Interviewer: This site on a Streptomyces polyketide cyclase mixes tryptophans with charged side chains and backbone polar groups. How does a small helical binder suit a surface that is both greasy and polar?

The target is: MTVEVLPPDVRDEWEASWYRERLDDPALLDQAVVVVVGGSRHMVVPRGGRRRGGALSVGDVAVIWLLRDALAGLEGFPDVRVRWATHPDSCHAIEWGDPVPNTDDDRVRGRYFGYSDRAIVAYAEEMASREQ

The starting minibinder is: MSAFSKLSEEEIEVLEEFLREVRRNPRKASRLLESMLVKRFGSEEKAREREKEIIEAIQKYGLKEGEARSEIREVLSKI

Here is the predicted structure of the unmutated complex.
Amino acid sequence: MTVEVLPPDVRDEWEASWYRERLDDPALLDQAVVVVVGGSRHMVVPRGGRRRGGALSVGDVAVIWLLRDALAGLEGFPDVRVRWATHPDSCHAIEWGDPVPNTDDDRVRGRYFGYSDRAIVAYAEEMASREQ
Amino acid sequence: MSAFSKLSEEEIEVLEEFLREVRRNPRKASRLLESMLVKRFGSEEKAREREKEIIEAIQKYGLKEGEARSEIREVLSKI
Repeated sequence: MTVEVLPPDVRDEWEASWYRERLDDPALLDQAVVVVVGGSRHMVVPRGGRRRGGALSVGDVAVIWLLRDALAGLEGFPDVRVRWATHPDSCHAIEWGDPVPNTDDDRVRGRYFGYSDRAIVAYAEEMASREQ
Repeated sequence: MSAFSKLSEEEIEVLEEFLREVRRNPRKASRLLESMLVKRFGSEEKAREREKEIIEAIQKYGLKEGEARSEIREVLSKI
């Protein structure tokens, strides 16, 4: 199994649109790349502006090593590292940038990922409606 | 026979530290585990295969910070 790092194309527009609607600085998408592994495509957005870092969740251990190696050394992706999950219901992750906040507070996390205040509020309202 | 039977005291201490650090310092935790496995199995290729088995076992059985050494040994003896 191999991993490729490619520029985004038309197949990635759903992910690009998701980020465009939520990032405080959508121009960061001009620097995003797509990681292709096992036929699955994942957009990864670099650190920049208010975005302190990012993460990509992956369930497969072997995929984690390929992602670490592929992203290591890319401009915009400093300090690429693995976060191993130890709980059976959790995925492993590749992280980059500043340490991800150790909190469940969505506002703190949303600011870390560089989402707009409007996007953070919209997410909080969505989560409140689900808990009903 | 499991590749992880008869873990040394040093190797168990690394696994304890891994479980302690994995959430708060994932870079350190990952490096600790990789280093121990390269030392035990002699090559990065073999170490990665065995790392997969350890991570999957830890995740399957839900091993956590503070797990007893005997429980760590027992879980790893099964893979």

Designer: It begins with three helices facing a target helix bearing Trp65 and a strand and loop around Trp84. Every structure and binding effect we discuss is computed, not measured.

Interviewer: What does K52M do? Binder Lys52, in helix 3, rests against target Val61 and Trp65.

Designer: Predicted affinity increases, and Met52 enters the parent sequence. It keeps those neighbors and adds target Ala62 and Ile64, while binder Phe18 reaches target Thr86. An uncharged, flexible chain probably suits this hydrophobic patch better.

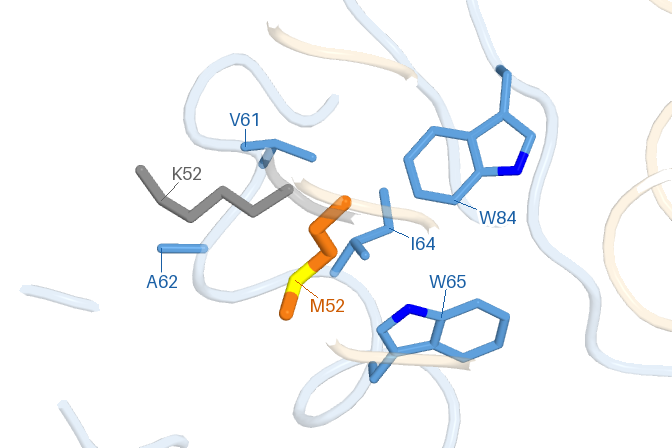
K52M, with the old side chain gray, the new one orange, and target Val61, Ala62, Ile64 and Trp65 blue. These views use one predicted model apiece and draw its polar contacts as dashes; the text goes by what most predictions agree on, which may be fewer bonds.

Interviewer: Binder Phe18, in helix 1, touches target Trp84 and Thr86. What about F18W?

Designer: The predicted effect is strongly negative, and no reliable binding pose emerges. The larger ring may not fit beside Trp84.

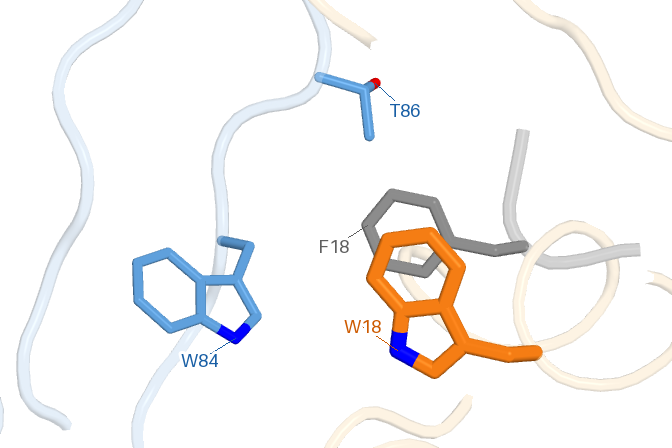
F18W beside target Trp84 and Thr86.

Interviewer: R48I and E51D come together in helix 3. Binder Arg48 contacts target Trp65 and pairs with Asp69, while binder Glu51 hydrogen-bonds to target Trp84.

Designer: This design is a much poorer predicted binder, with no dependable placement. Both polar interactions may be lost, but this pair cannot separate the mutations' effects.

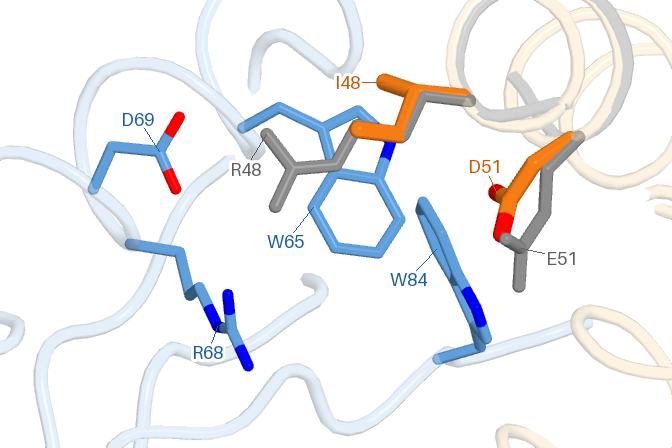
R48I and E51D overlaid on the parent pose, with target Trp65, Arg68, Asp69 and Trp84.

Interviewer: And E51L, replacing the glutamate that lies against and bonds to target Trp84?

Designer: Predicted binding is sharply reduced, and the pose is uncertain. Leucine offers hydrophobic surface but cannot accept a hydrogen bond through its side chain, which may be the cost.

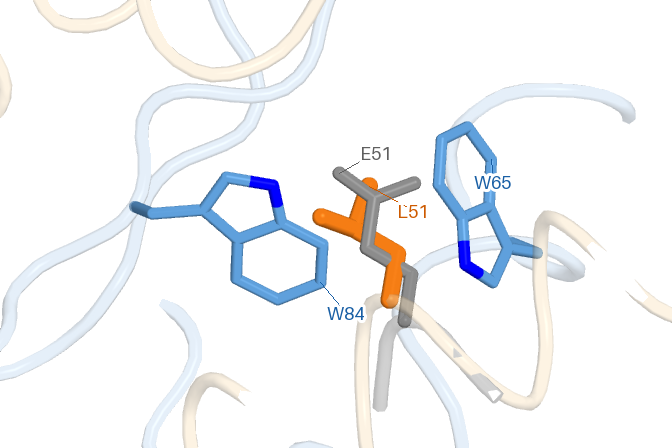
E51L overlaid on the parent pose, near target Trp65 and Trp84.

Interviewer: E51W puts an aromatic ring at that same contact with target Trp84.

Designer: It is predicted to be highly deleterious, leaving the complex unresolved. Tryptophan is bulky and likewise lacks glutamate's accepting oxygens, so it probably cannot reproduce the interaction.

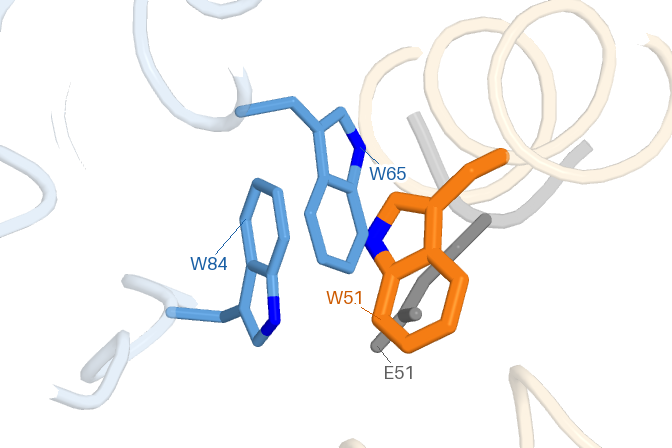
E51W beside target Trp65 and Trp84.

Interviewer: What about E51R, which gives target Trp84 a long partner of the opposite charge?

Designer: Predicted affinity decreases greatly, again without a trustworthy pose. Arginine's side chain donates hydrogen bonds, whereas the indole NH of Trp84 presumably needs an acceptor.

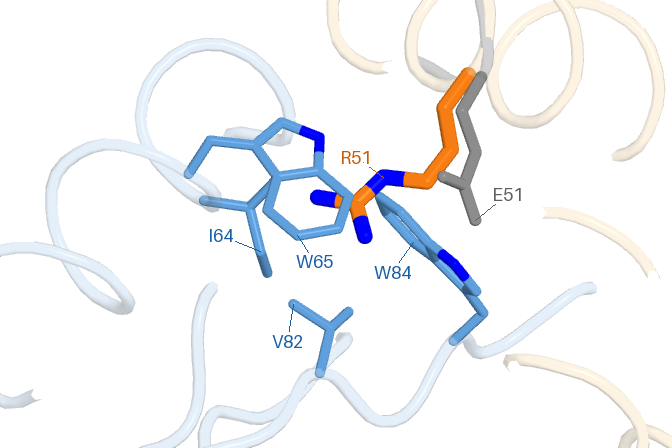
E51R overlaid on the parent pose, among target Ile64, Trp65, Val82 and Trp84.

Interviewer: Next come S30N and I55A. Binder Ser30, in helix 2, hydrogen-bonds to the backbone of target Val82, and binder Ile55, in helix 3, touches target Trp84.

Designer: Predicted binding is improved, and both join the parent sequence. Asn30 keeps the backbone bond and also nestles against Val82, while Ala55 still meets Trp84. Binder Gln59 gains packing against target Ala85 and His92, though helix 1 loses contacts with target Thr86. A smaller residue at 55 may let helix 3 settle closer, but neither mutation can take sole credit.

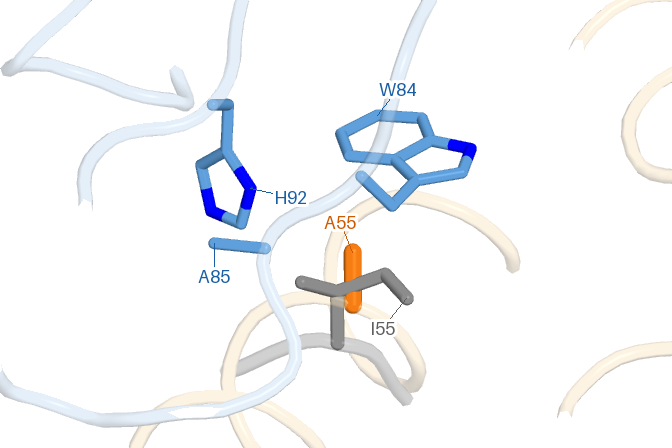
I55A with target Trp84, Ala85 and His92.

Interviewer: How does F18I fare? Binder Phe18 now touches just Trp84 on the target.

Designer: The predicted effect is very negative, with no clear docking arrangement. Since tryptophan also fares badly here, phenylalanine's particular size and flat shape seem to matter.

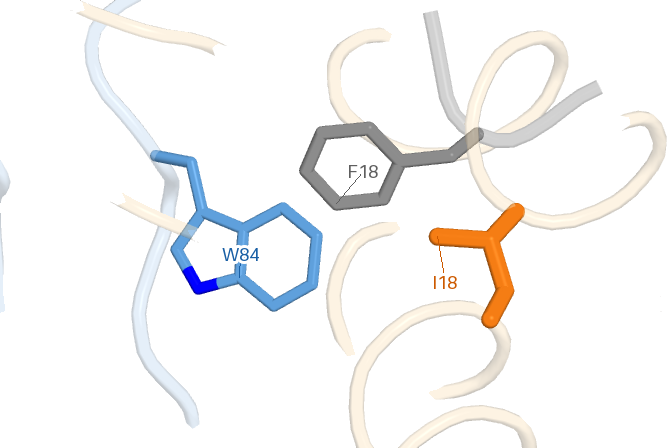
F18I next to target Trp84.

Interviewer: N30Y changes the binder asparagine bonded to the backbone of target Val82.

Designer: That makes a far poorer predicted binder, whose position is uncertain. Tyrosine is probably too large for a close backbone approach that serine and asparagine both manage.

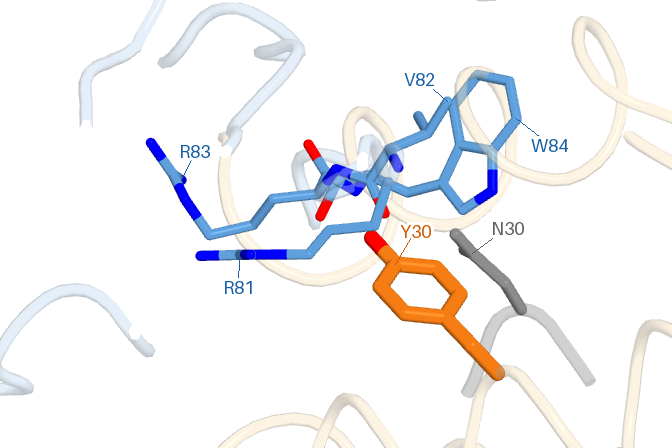
N30Y overlaid on the parent pose, along target Arg81, Val82, Arg83 and Trp84.

Interviewer: Binder Met52 lies over target Val61, Ile64 and Trp65. What happens with M52A?

Designer: Predicted affinity decreases steeply. Alanine only grazes target Val61, Trp65 and Trp84. Taken with lysine, this suggests that the position needs reach as well as hydrophobicity.

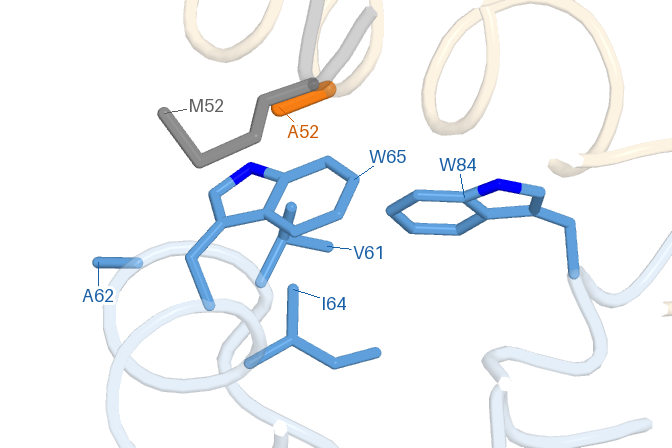
M52A facing target Val61, Ile64, Trp65 and Trp84.

Interviewer: And P26Y? Binder Pro26, in helix 2, sits against target Arg83.

Designer: Predicted binding is greatly reduced, and no convincing complex forms. Tyrosine may crowd the target strand, or losing proline's rigidity may alter the start of the helix.

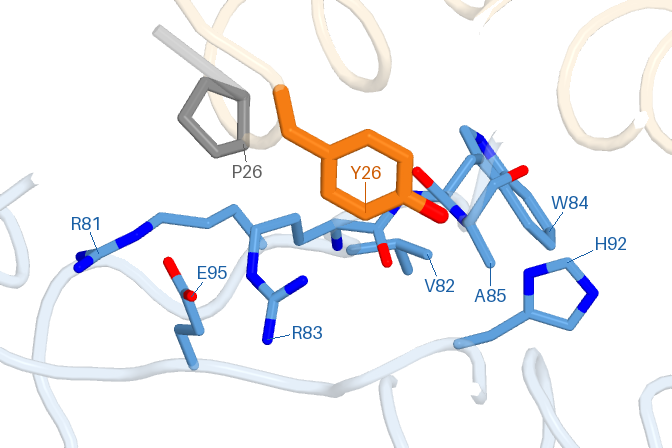
P26Y overlaid on the parent pose, near target Arg81, Arg83 and Glu95.

Interviewer: E34Q removes a charge from helix 2, where binder Glu34 only brushes target Trp65 and Arg68 in this parent.

Designer: It is predicted to be severely deleterious, with an unreliable pose. Such faint contacts don't explain that. Glu34 does form a salt bridge with Arg68 in the starting design, so charge attraction may contribute.

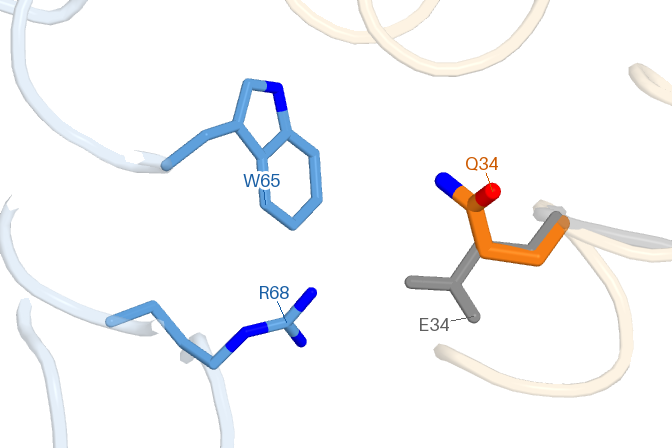
E34Q overlaid on the parent pose, by target Trp65 and Arg68.

Interviewer: Binder Gln59, in helix 3, touches target Ala85 and hydrogen-bonds to His92 and the Ser90 backbone. What does Q59E do?

Designer: The predicted effect is large and negative, and the binder has no settled placement. Glutamate keeps the shape but adds charge and loses the amide NH2, which probably donates to the backbone carbonyl.

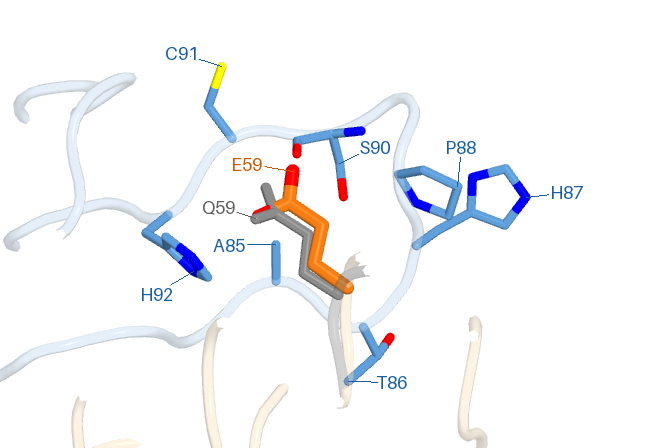
Q59E overlaid on the parent pose, with target Ala85, Ser90 and His92.

Interviewer: Consider R48K with I58V. Binder Arg48 meets target Trp65 and Asp69, and binder Ile58 meets target Thr86.

Designer: Predicted binding is essentially unchanged, so the parent sequence stays. Lys48 preserves the Trp65 packing and Asp69 salt bridge, and Val58 touches target Trp84 as well as Thr86. Binder Glu51 loses its hydrogen bond while binder Arg23 gains one to target Arg83, so gains and losses may cancel.

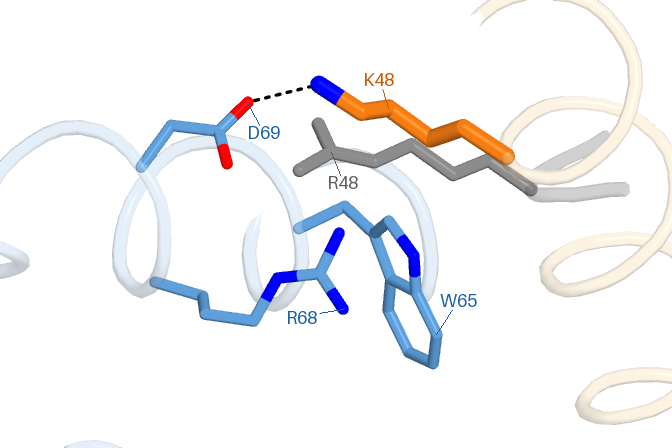
R48K beside target Trp65, Arg68 and Asp69.

Interviewer: Binder Arg27, in helix 2, forms a salt bridge with target Asp79. What about R27L?

Designer: This design is a better predicted binder and becomes the parent sequence. Leu27 lies against target Asp79 and Arg81, and binder Pro26 also reaches Arg81. Added packing, with less positive charge near that arginine, plausibly outweighs the lost salt bridge.

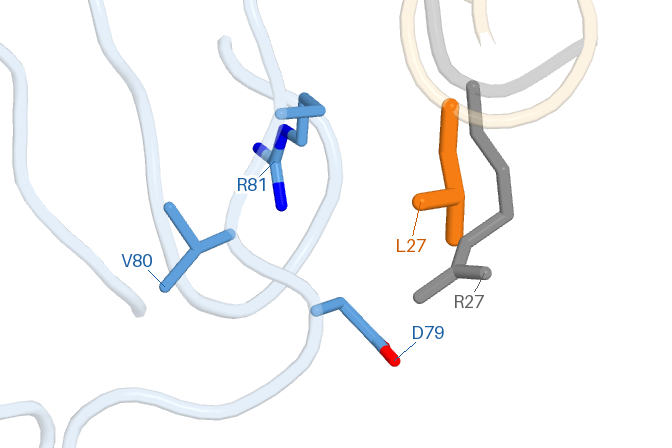
R27L with target Asp79, Val80 and Arg81.

Interviewer: E34F comes with Q59E. Binder Glu34 now pairs with target Arg68, and binder Gln59 still bonds to target Ser90 and His92.

Designer: Predicted affinity decreases drastically, and the pose is indeterminate. Q59E alone has a similar effect in the previous parent, so it could account for this. The contribution of E34F is unknown.

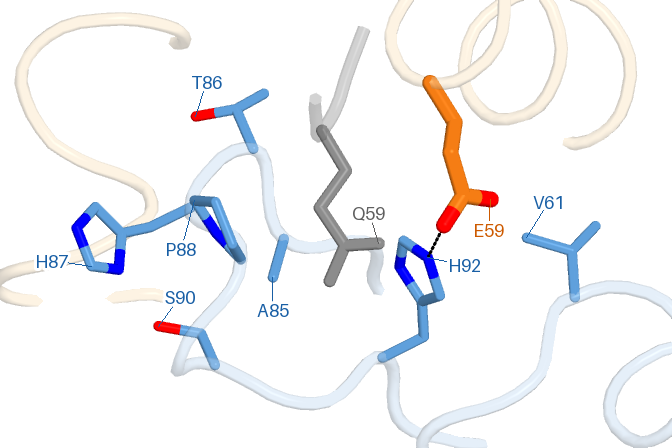
Q59E near target Ala85, His87, Ser90 and His92.

Interviewer: What of V22Y with I58Q? Binder Val22, in helix 1, touches target Trp84, and binder Ile58 touches target Thr86.

Designer: Together they are predicted to be strongly deleterious, with no credible pose. Tyrosine could crowd Trp84, or glutamine could spoil a nonpolar contact, and the two cannot be told apart here.

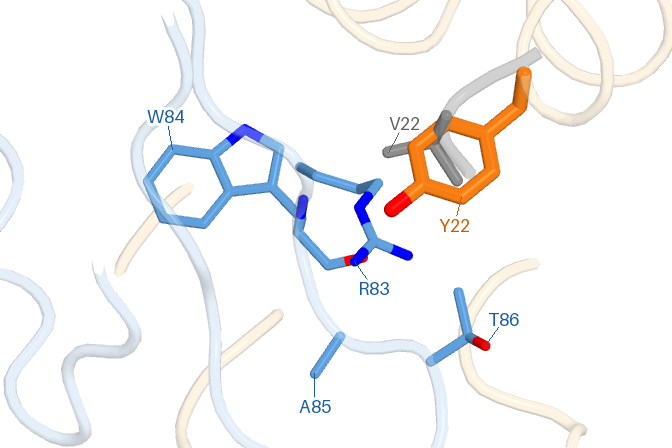
V22Y overlaid on the parent pose, by target Arg83, Trp84, Ala85 and Thr86.

Interviewer: And E51D by itself? Binder Glu51 now lies against target Trp65 and Trp84, hydrogen-bonding to the latter.

Designer: Predicted binding is much reduced. Asp51 retains only Trp65, and the salt bridge from binder Glu34 to target Arg68 disappears too. The charge is the same, so the shorter chain probably just cannot reach Trp84.

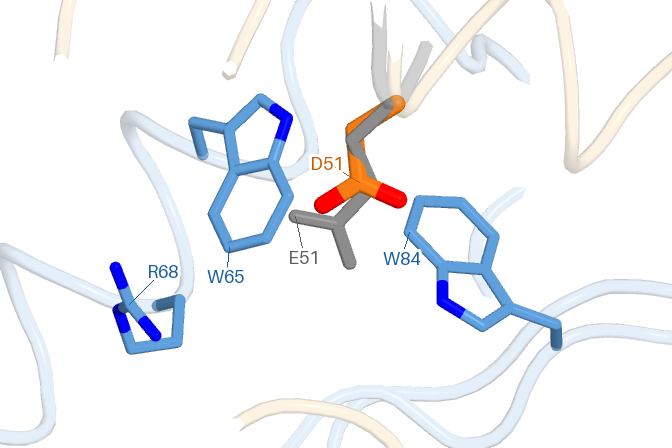
E51D among target Trp65, Arg68 and Trp84.

Interviewer: V22Q puts an amide where binder Val22 meets target Trp84.

Designer: The predicted effect is negative, though less severe. Gln22 still touches Trp84, so the contacts alone offer no explanation. Partly burying a polar amide may carry a cost.

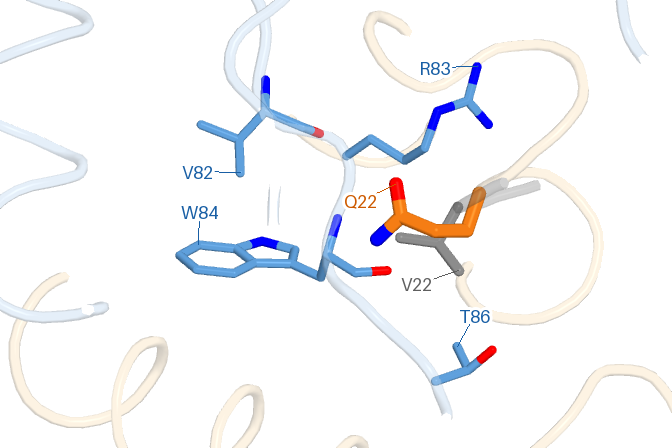
V22Q near target Val82, Arg83, Trp84 and Thr86.

Interviewer: Which design comes out best overall?

Designer: The one carrying R27L, S30N, K52M and I55A. It is a far better predicted binder than the start, with a confidently modelled interface.

Its sequence is: MSAFSKLSEEEIEVLEEFLREVRRNPLKANRLLESMLVKRFGSEEKAREREMEIAEAIQKYGLKEGEARSEIREVLSKI

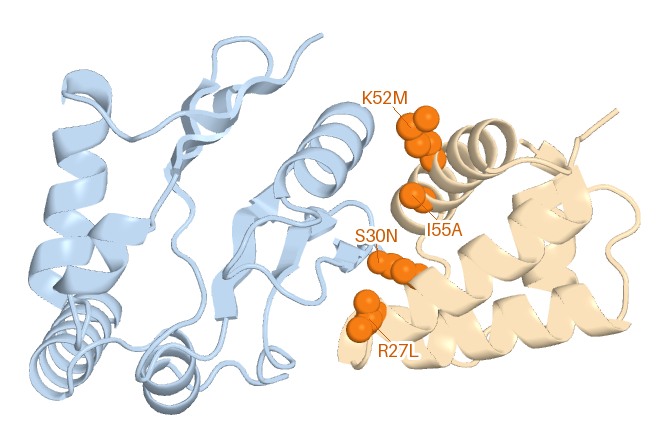
The final complex, with the target pale blue, the binder pale orange and the mutated side chains as orange spheres.

Interviewer: So what does this target want from a binder?

Designer: The predictions favor a closely fitted surround for target Trp84, made of binder Phe18, compact nonpolar Val22 and Ala55, and Glu51, which has both the length and the hydrogen-bond acceptor. They favor long, hydrophobic Met52 over target Val61 and Trp65, and Pro26 and Leu27 against target Arg81.

For polar contacts, they favor a small residue such as Asn30 at the target Val82 backbone and neutral Gln59 at target Ser90 and His92. Acidic Glu34 faces target Arg68, and either arginine or lysine at binder position 48 can pair with target Asp69.

They disfavor larger aromatics at binder positions 18, 26, 30 and 51, shorter side chains at 18, 51 and 52, an amide at 22 or 34, and an acid at 59.